Client: My target, a NIL domain-containing protein from Cyanophyceae, ends in a tryptophan, and my binder is an antibody Fv. How does it hold that residue?

Target: MTDNTLTEKRIRVRIPKDYHQEPVISRLVSDYGLTVNITAALLAANAVGDGWFDLRLQGTETQIQNGLTYLHDLELEVWDENKTSDW

Starting design: VH: QVQLVQSGAEVKKPGSSVKVSCKASGGSFTNVQFSWVRQAPGQGLEYLGWILAYFGETKYNEKFKGRVTITADKSTSTAYMELSSLRSEDTAVYYCARKRVDYFPKGHAKLYWGQGTMVTVSS VL: DVVMTQSPLSLPVTLGQPASISCRSSQSVVDSEGETYLYWFQQRPGQSPRRLIYKASNRSSGVPDRFSGSGSGTDFTLKISRVEAEDVGVYYCMQTLHFPPTFGQGTKLEIK

This is the structural model for those sequences.
Amino acid sequence: MTDNTLTEKRIRVRIPKDYHQEPVISRLVSDYGLTVNITAALLAANAVGDGWFDLRLQGTETQIQNGLTYLHDLELEVWDENKTSDW
Amino acid sequence: QVQLVQSGAEVKKPGSSVKVSCKASGGSFTNVQFSWVRQAPGQGLEYLGWILAYFGETKYNEKFKGRVTITADKSTSTAYMELSSLRSEDTAVYYCARKRVDYFPKGHAKLYWGQGTMVTVSS
Amino acid sequence: DVVMTQSPLSLPVTLGQPASISCRSSQSVVDSEGETYLYWFQQRPGQSPRRLIYKASNRSSGVPDRFSGSGSGTDFTLKISRVEAEDVGVYYCMQTLHFPPTFGQGTKLEIK
């Protein structure tokens, strides 16, 4: 845990409207040390339906991977920008 | 198991448009990418573009920019490719392909193909 | 666009014998993290393409172990250790690092 190089990753995460377990974006900041920029949000009218959030995560590679693992462990749908080139 | 069923063969005149459908069953429509690829008779494969089905975001091969439009309908789990200003060299089998773009710590997504749609452009 | 060049374009093979197909890219298909965006597809007569190999050397699920991929940078090879009758078809390499994805010309494998 000696990597001090800051990098960034862009993701989209689906947070269901009835998701009450925890404040996911806030946790990424407070518990994982990430700087999180919400670059877009797609919410249905009156918050009916699911929210998709375009996030720019900034931190060390280790911090970013820990944050992604956290989202995955919560079973949230996460789109990874790099997967469009995977075949 | 995911299945992709494409619309039937079409015969078109030059200058017209064609819209090919690709209906997905047995899988999620969120976090999926549809790609369109064509194959002229006796020829190799050529990439047209992709769509992120839930978001509607697209990217097109510049060769076809202005003539190709890729869309998706979440309510019917169907992706579409429309090609306008058809020419005889657009005669080809058009394939859709689908994969997930989810983040996973390990693994590689499965890739599914439609059966192909023959589009014939003749005067 | 990245040009993918396959050789040979026609490959007659005796049943049970090995086959080897070469693919060369006009640019490196390796990203800054060392991932290789090179894929091999098989297209049997009358069928849709089928992915055989992803990321240069990994077999897709359900692909027999007689198929193997190798190479790096710009030079890649698909090998079939013992050709079987069901291997007849056209084989394509594909790169996806540089948009648009591009395919080789295809190698038609036939039993002689």

Consultant: Every structure and outcome here is a computed prediction, and none is a laboratory measurement. Numbering runs sequentially along each chain, without an antibody scheme.

That tryptophan, target Trp87, sits between the variable domains, against residues including heavy-chain Tyr47, Leu111 and Trp113 and light-chain Tyr39 and Met94. The heavy-chain CDR-H3 loop pairs its backbone with target Val78 and Asp80, while CDR-H2 covers target Arg12, Trp52 and Trp79. Each candidate is compared with the template, meaning the best design so far.

Client: What happens with heavy-chain Phe55→Tyr / light-chain Tyr37→Asp?

Consultant: Phe55, in CDR-H2, rests against target Arg12, Leu42 and Trp52, and Tyr37, in CDR-L1, against target Ser85. The candidate ranks lower. It has no reliable predicted pose, so the new contacts are unknown, and neither replacement can be blamed alone.

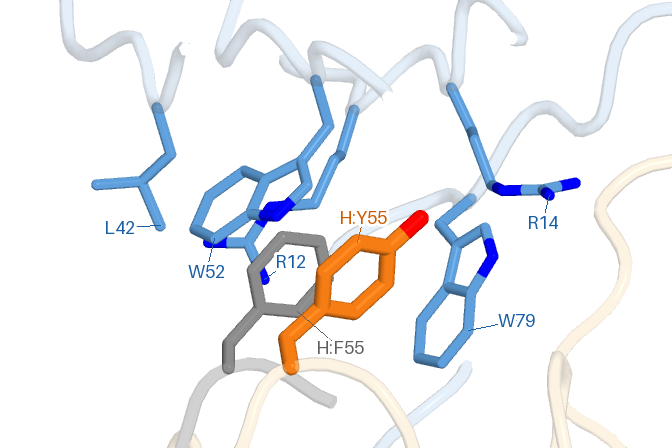
Heavy-chain Phe55→Tyr, old side chain gray and new orange, with target Arg12, Leu42, Trp52 and Trp79 in blue. Throughout, dashed lines are the polar contacts of just the one model drawn; the text goes by what most predictions agree on, which may be fewer bonds.

Client: And heavy-chain Thr30→Glu / Phe55→Leu?

Consultant: Thr30, in CDR-H1, hydrogen-bonds to target Glu77, and Phe55 covers the patch around target Trp52. Predicted affinity decreases, and the binder's placement is uncertain. A glutamate might repel Glu77, and leucine might cover the patch less well than a ring, but these effects cannot be separated here.

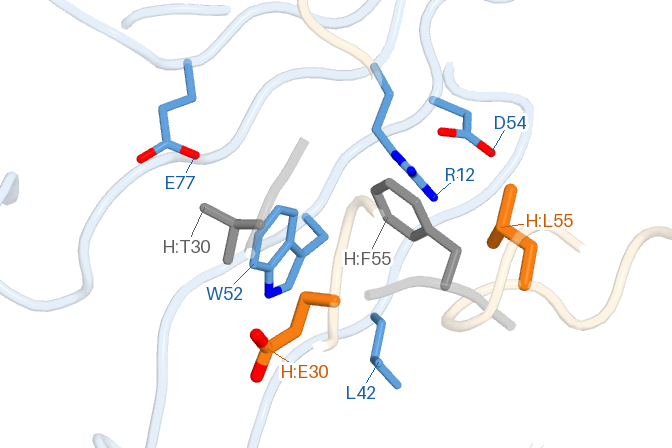
Heavy-chain Thr30→Glu / Phe55→Leu, with target Arg12, Leu42, Trp52 and Glu77.

Client: What about heavy-chain His108→Ile?

Consultant: This CDR-H3 histidine lies against target Asp86 and hydrogen-bonds to the Trp87 backbone. The ranking is essentially unchanged. Isoleucine gives up those contacts and leans on Trp87 instead, so nonpolar contact may offset the loss. The template keeps histidine.

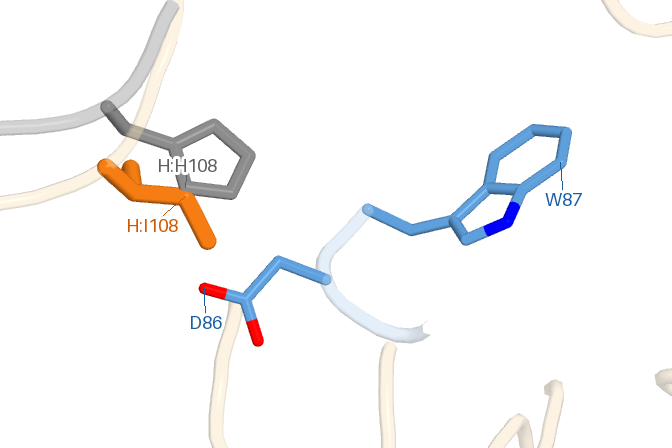
Heavy-chain His108→Ile, with target Asp86 and Trp87.

Client: And the smaller heavy-chain His108→Val?

Consultant: The same contacts with target Asp86 and Trp87 are at stake. Predicted affinity holds about level. Valine only grazes Trp87, which suggests that neither the hydrogen bond nor close packing is essential here in this template.

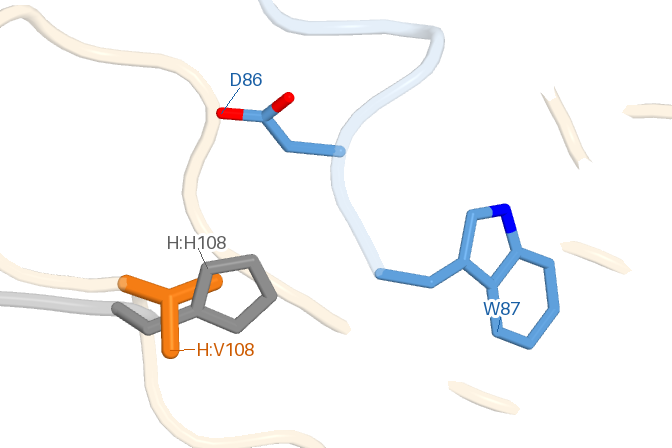
Heavy-chain His108→Val beside target Asp86 and Trp87.

Client: How does light-chain Tyr54→Trp fare?

Consultant: This framework tyrosine has only marginal contact with target Trp87. The replacement is computed to be neutral. Tryptophan's contact is just as faint, so the larger ring apparently adds no useful surface.

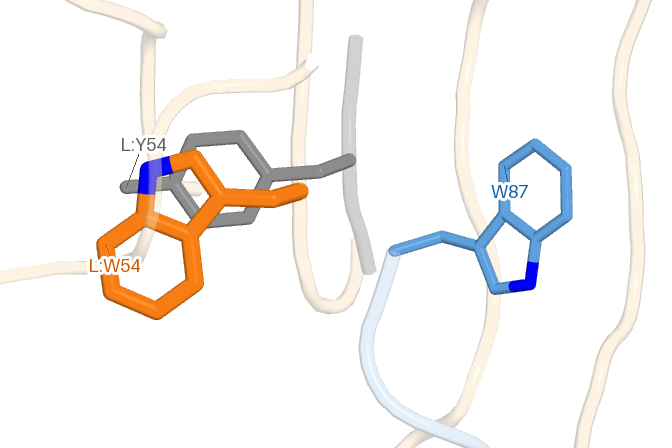
Light-chain Tyr54→Trp, with target Trp87.

Client: What does light-chain Tyr37→Thr do?

Consultant: It removes the ring that lies against target Ser85. The candidate ranks alongside the template. Threonine makes no lasting target contact, and elsewhere heavy-chain Asn31 leaves target Trp52 while heavy-chain Trp50 leaves target Thr84. These contacts seem to contribute little.

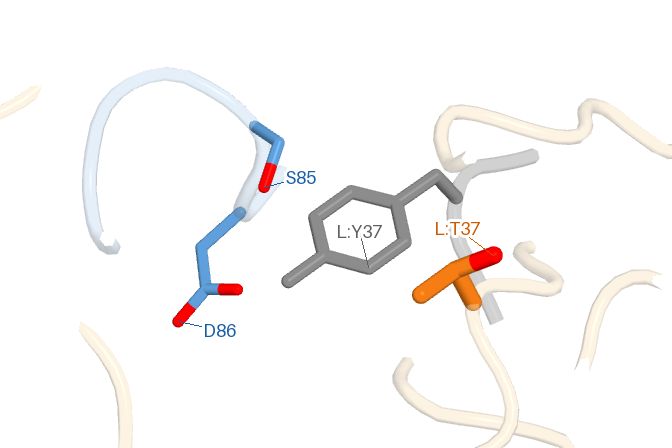
Light-chain Tyr37→Thr, with target Ser85 and Asp86.

Client: And heavy-chain Tyr54→Lys / light-chain Tyr37→Gly?

Consultant: Heavy-chain Tyr54, in CDR-H2, sits against target Trp52, and light-chain Tyr37 against target Ser85. The pair is computed to be strongly unfavorable, and no dependable pose emerges. Lysine may put a charge on a largely nonpolar patch, and glycine may loosen CDR-L1. Either or both could be responsible.

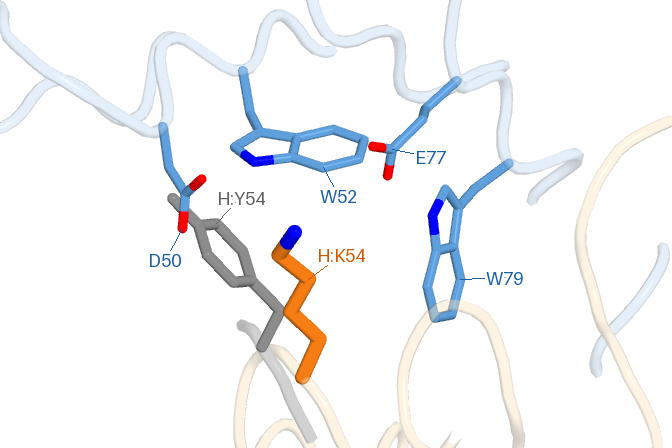
Heavy-chain Tyr54→Lys, with target Asp50, Trp52, Glu77 and Trp79.

Client: What about heavy-chain Tyr54→Met by itself?

Consultant: The tyrosine's partner is again target Trp52. Predicted affinity hardly moves. Methionine keeps that contact, so a flexible nonpolar side chain can apparently stand in for the ring. The starting design remains the template.

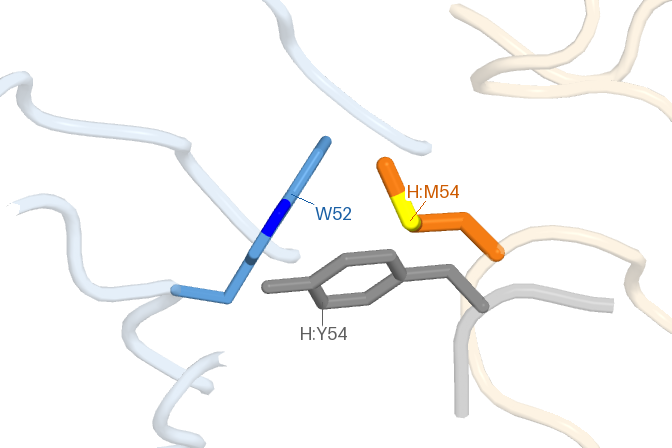
Heavy-chain Tyr54→Met beside target Trp52.

Client: How about heavy-chain Phe55→Ile?

Consultant: The phenyl ring spans target Arg12, Leu42 and Trp52. With this replacement alone, the modelled interface deteriorates. The pose is too uncertain to assign contacts, but being hydrophobic is seemingly insufficient here. A branched side chain may fit poorly against the flat groups of arginine and tryptophan.

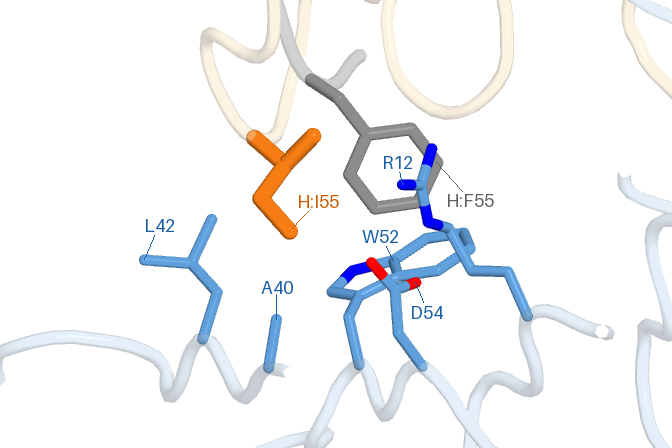
Heavy-chain Phe55→Ile, with target Arg12, Leu42 and Trp52.

Client: What comes of heavy-chain Phe104→Gln / light-chain Glu33→Lys?

Consultant: Neither Phe104, in CDR-H3, nor Glu33, in CDR-L1, has a persistent target contact. Predicted affinity increases, and both replacements enter the template.

Lys33 forms a salt bridge with target Glu61, although it also approaches the positive target Lys9. Gln104 just brushes target His72. Elsewhere, heavy-chain Tyr103 gains a hydrogen bond to target Thr69, and heavy-chain Asn31 loses contact with target Trp52. The new charge pair is a plausible cause, but neither replacement is seen alone.

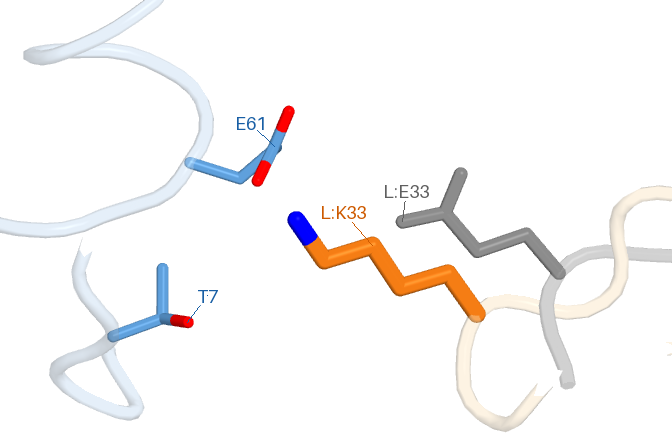
Light-chain Glu33→Lys, with target Thr7 and Glu61.

Client: On that template, what does heavy-chain Asn31→Leu do?

Consultant: Asn31, in CDR-H1, now rests on target Trp79. The modelled interface improves, and Leu31 is carried forward. Leucine reaches target Trp52 and Glu77 as well as Trp79, though heavy-chain Trp50 loses touch with target Thr84. A nonpolar side chain probably suits these tryptophan rings better than an amide, which is costly to remove from water.

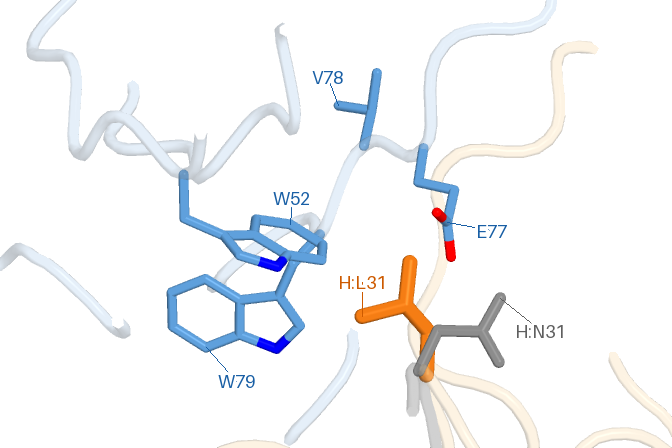
Heavy-chain Asn31→Leu, with target Trp52, Glu77 and Trp79.

Client: And heavy-chain Phe55→His?

Consultant: In the current template, Phe55 contacts target Arg12, Trp52 and Trp79. This candidate ranks far lower. Histidine retains only Trp52. Heavy-chain Leu52 picks up target Thr84, but heavy-chain Tyr103 loses its bond to target Thr69. The smaller, more polar ring likely covers the patch poorly.

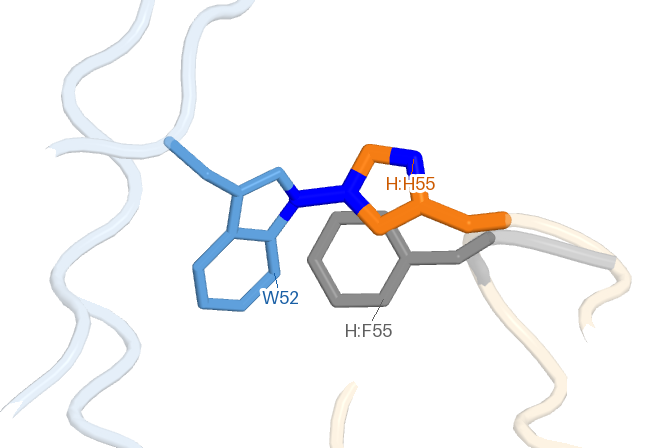
Heavy-chain Phe55→His beside target Trp52, with the old binder overlaid on the new pose.

Client: What about heavy-chain Leu31→Asn / His108→Asn?

Consultant: Leu31 lies across target Trp52, Glu77 and Trp79, while His108 touches target Asp86 and Trp87 and bonds to the latter's backbone. Predicted affinity decreases sharply. Both asparagines merely skim the target, heavy-chain Phe55 loses Trp79, and light-chain Lys33 comes near target Lys9. Undoing the favorable leucine probably explains part of the drop, while the share due to position 108 is unclear.

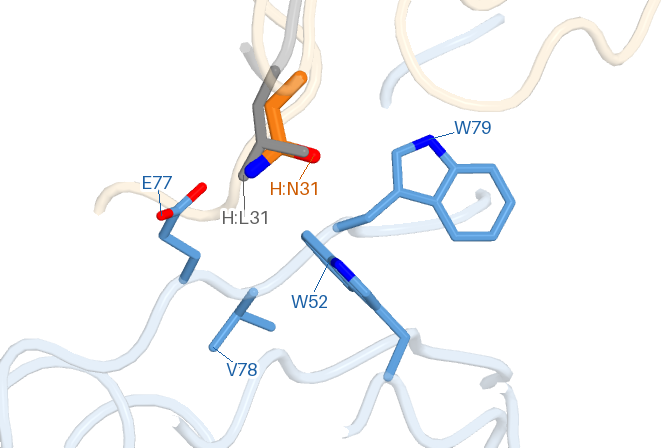
Heavy-chain Leu31→Asn, with target Trp52, Glu77, Val78 and Trp79.

Client: How does light-chain Met94→Tyr / Thr96→Phe turn out?

Consultant: Both CDR-L3 residues line the pocket for target Trp87, and Thr96 also hydrogen-bonds to the target Ser85 backbone. The pair is computed to be roughly neutral, so the template stands.

Both new rings contact Trp87, and Phe96 touches Ser85 without the bond. Heavy-chain Gln33 gains a hydrogen bond to Trp87, and heavy-chain Trp50 regains target Thr84. In exchange, light-chain Arg51 loses its bond to the Trp87 backbone, and heavy-chain Ala97 and Lys99 lose packing against the target's tail. The pocket seems to rearrange without net gain.

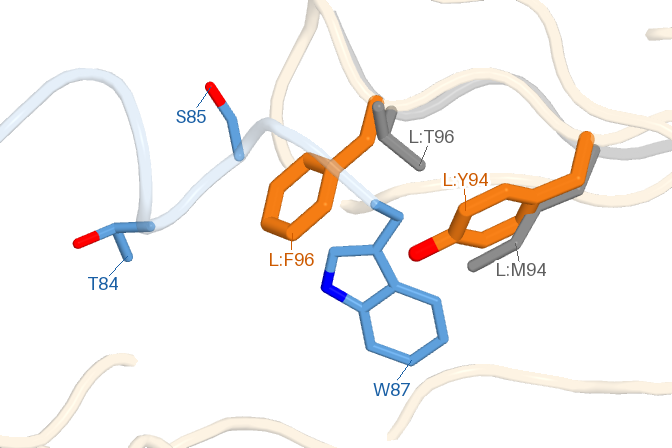
Light-chain Met94→Tyr / Thr96→Phe, with target Thr84, Ser85 and Trp87.

Client: What does heavy-chain Phe55→Tyr do on its own?

Consultant: It adds a hydroxyl to the ring lying against target Arg12, Trp52 and Trp79. The modelled interface deteriorates markedly. Tyrosine keeps only Trp52, and the bond from heavy-chain Tyr103 to target Thr69 disappears, though light-chain Tyr39 gains contact with target Asp86. The hydroxyl may not fit without displacing the ring. Taken with isoleucine and histidine, this suggests a site that prefers something both flat and nonpolar.

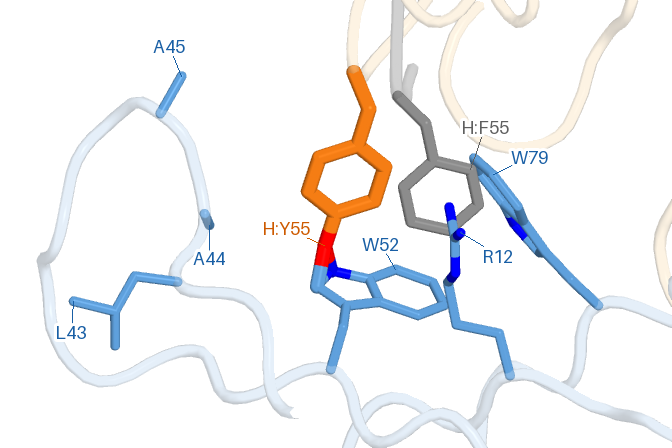
Heavy-chain Phe55→Tyr, with target Arg12, Trp52 and Trp79.

Client: And heavy-chain Leu52→Ala?

Consultant: Leu52, in CDR-H2, leans on target Trp79. The candidate ranks about even and is not carried forward. Alanine still reaches Trp79, heavy-chain Thr30 bonds to target Glu77, and heavy-chain Trp50 and Val101 meet target Thr84. Those gains may make up for the lost bulk.

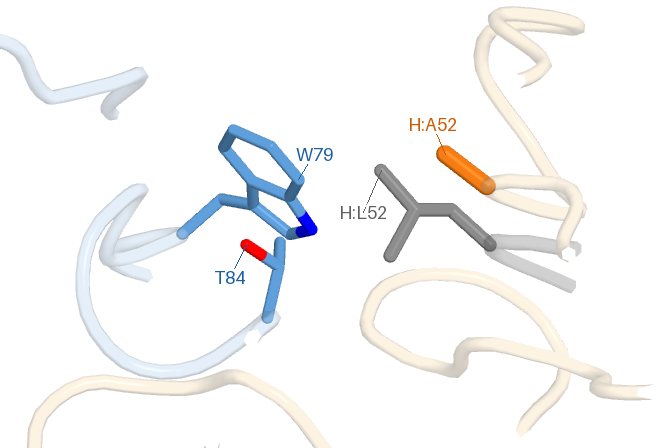
Heavy-chain Leu52→Ala, with target Trp79 and Thr84.

Client: What happens with heavy-chain Glu57→Phe?

Consultant: Glu57, also in CDR-H2, forms a salt bridge with target Arg12. The replacement is computed to be highly unfavorable. Phenylalanine settles against Arg12 and target Trp79, heavy-chain Trp50 meets target Thr84, and heavy-chain Tyr103 bonds to target Gln65. Those additions apparently cannot compensate for depriving the arginine of its negative partner.

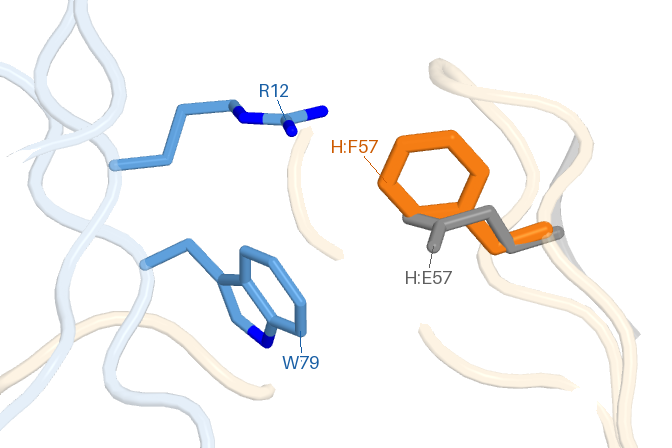
Heavy-chain Glu57→Phe, with target Arg12 and Trp79.

Client: How about heavy-chain Tyr54→Phe / Lys99→Asn?

Consultant: Tyr54 now both touches and hydrogen-bonds to target Trp52. Lys99, in CDR-H3, bonds to the backbone of target Lys83 and Asp86 and lies along Asp86 and Trp87. Predicted affinity decreases.

Phe54 stays against Trp52 without the bond, Asn99 keeps only the Asp86 backbone bond, and heavy-chain Val101 gains target Thr84. Asparagine may be too short to span the target's tail, but the missing tyrosine hydroxyl could also matter.

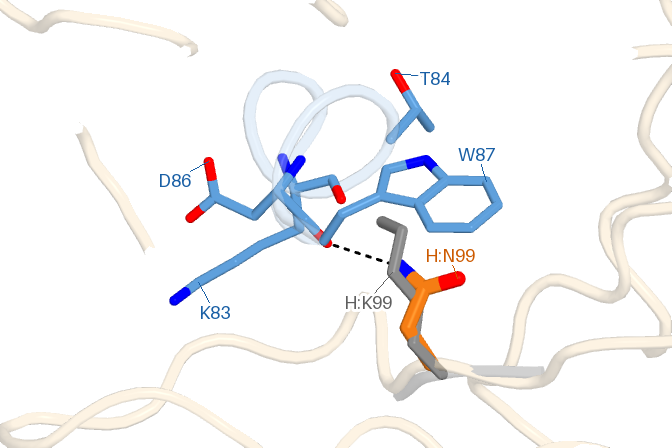
Heavy-chain Lys99→Asn, with target Lys83, Thr84, Asp86 and Trp87.

Client: Which design is best overall?

Consultant: The template carrying heavy-chain Asn31→Leu / Phe104→Gln and light-chain Glu33→Lys. It ranks far higher than the start, although confidence in its predicted interface is moderate.

Final design: VH: QVQLVQSGAEVKKPGSSVKVSCKASGGSFTLVQFSWVRQAPGQGLEYLGWILAYFGETKYNEKFKGRVTITADKSTSTAYMELSSLRSEDTAVYYCARKRVDYQPKGHAKLYWGQGTMVTVSS VL: DVVMTQSPLSLPVTLGQPASISCRSSQSVVDSKGETYLYWFQQRPGQSPRRLIYKASNRSSGVPDRFSGSGSGTDFTLKISRVEAEDVGVYYCMQTLHFPPTFGQGTKLEIK

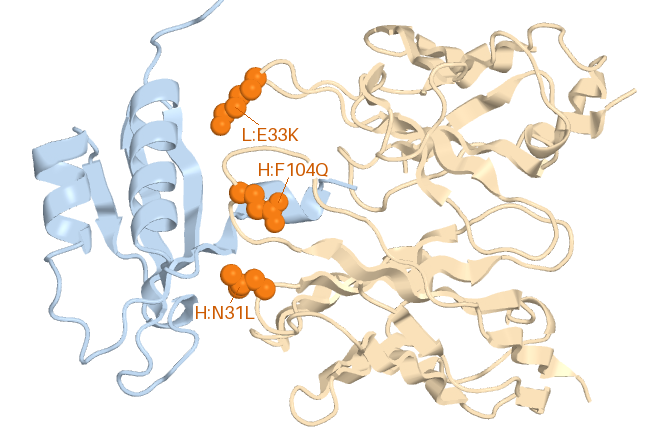
The final complex, target pale blue and binder pale orange, with side chains that differ from the start as orange spheres.

Client: So what does this target want from a binder?

Consultant: The predictions favor nonpolar cover over target Trp52 and Trp79, from leucine at heavy-chain 31 and phenylalanine at heavy-chain 55, with heavy-chain Glu57 pairing with target Arg12. Heavy-chain 54 accepts tyrosine or methionine. Lysine at light-chain 33, facing target Glu61, is favored together with glutamine at heavy-chain 104.

The favored models also enclose target Trp87 in a largely aromatic and aliphatic pocket between the chains, with the long heavy-chain Lys99 bonding to the tail's backbone. Heavy-chain Val101 and Tyr103 pair with the backbone of target Asp80 and Val78, though no candidate tests them. Heavy-chain 52 and 108 and light-chain 37, 54, 94 and 96 tolerate certain replacements without predicted gain.

The clearest things to avoid are a polar ring or a branched side chain at heavy-chain 55, a return to asparagine at heavy-chain 31, and trading the salt bridge at heavy-chain 57 for more packing.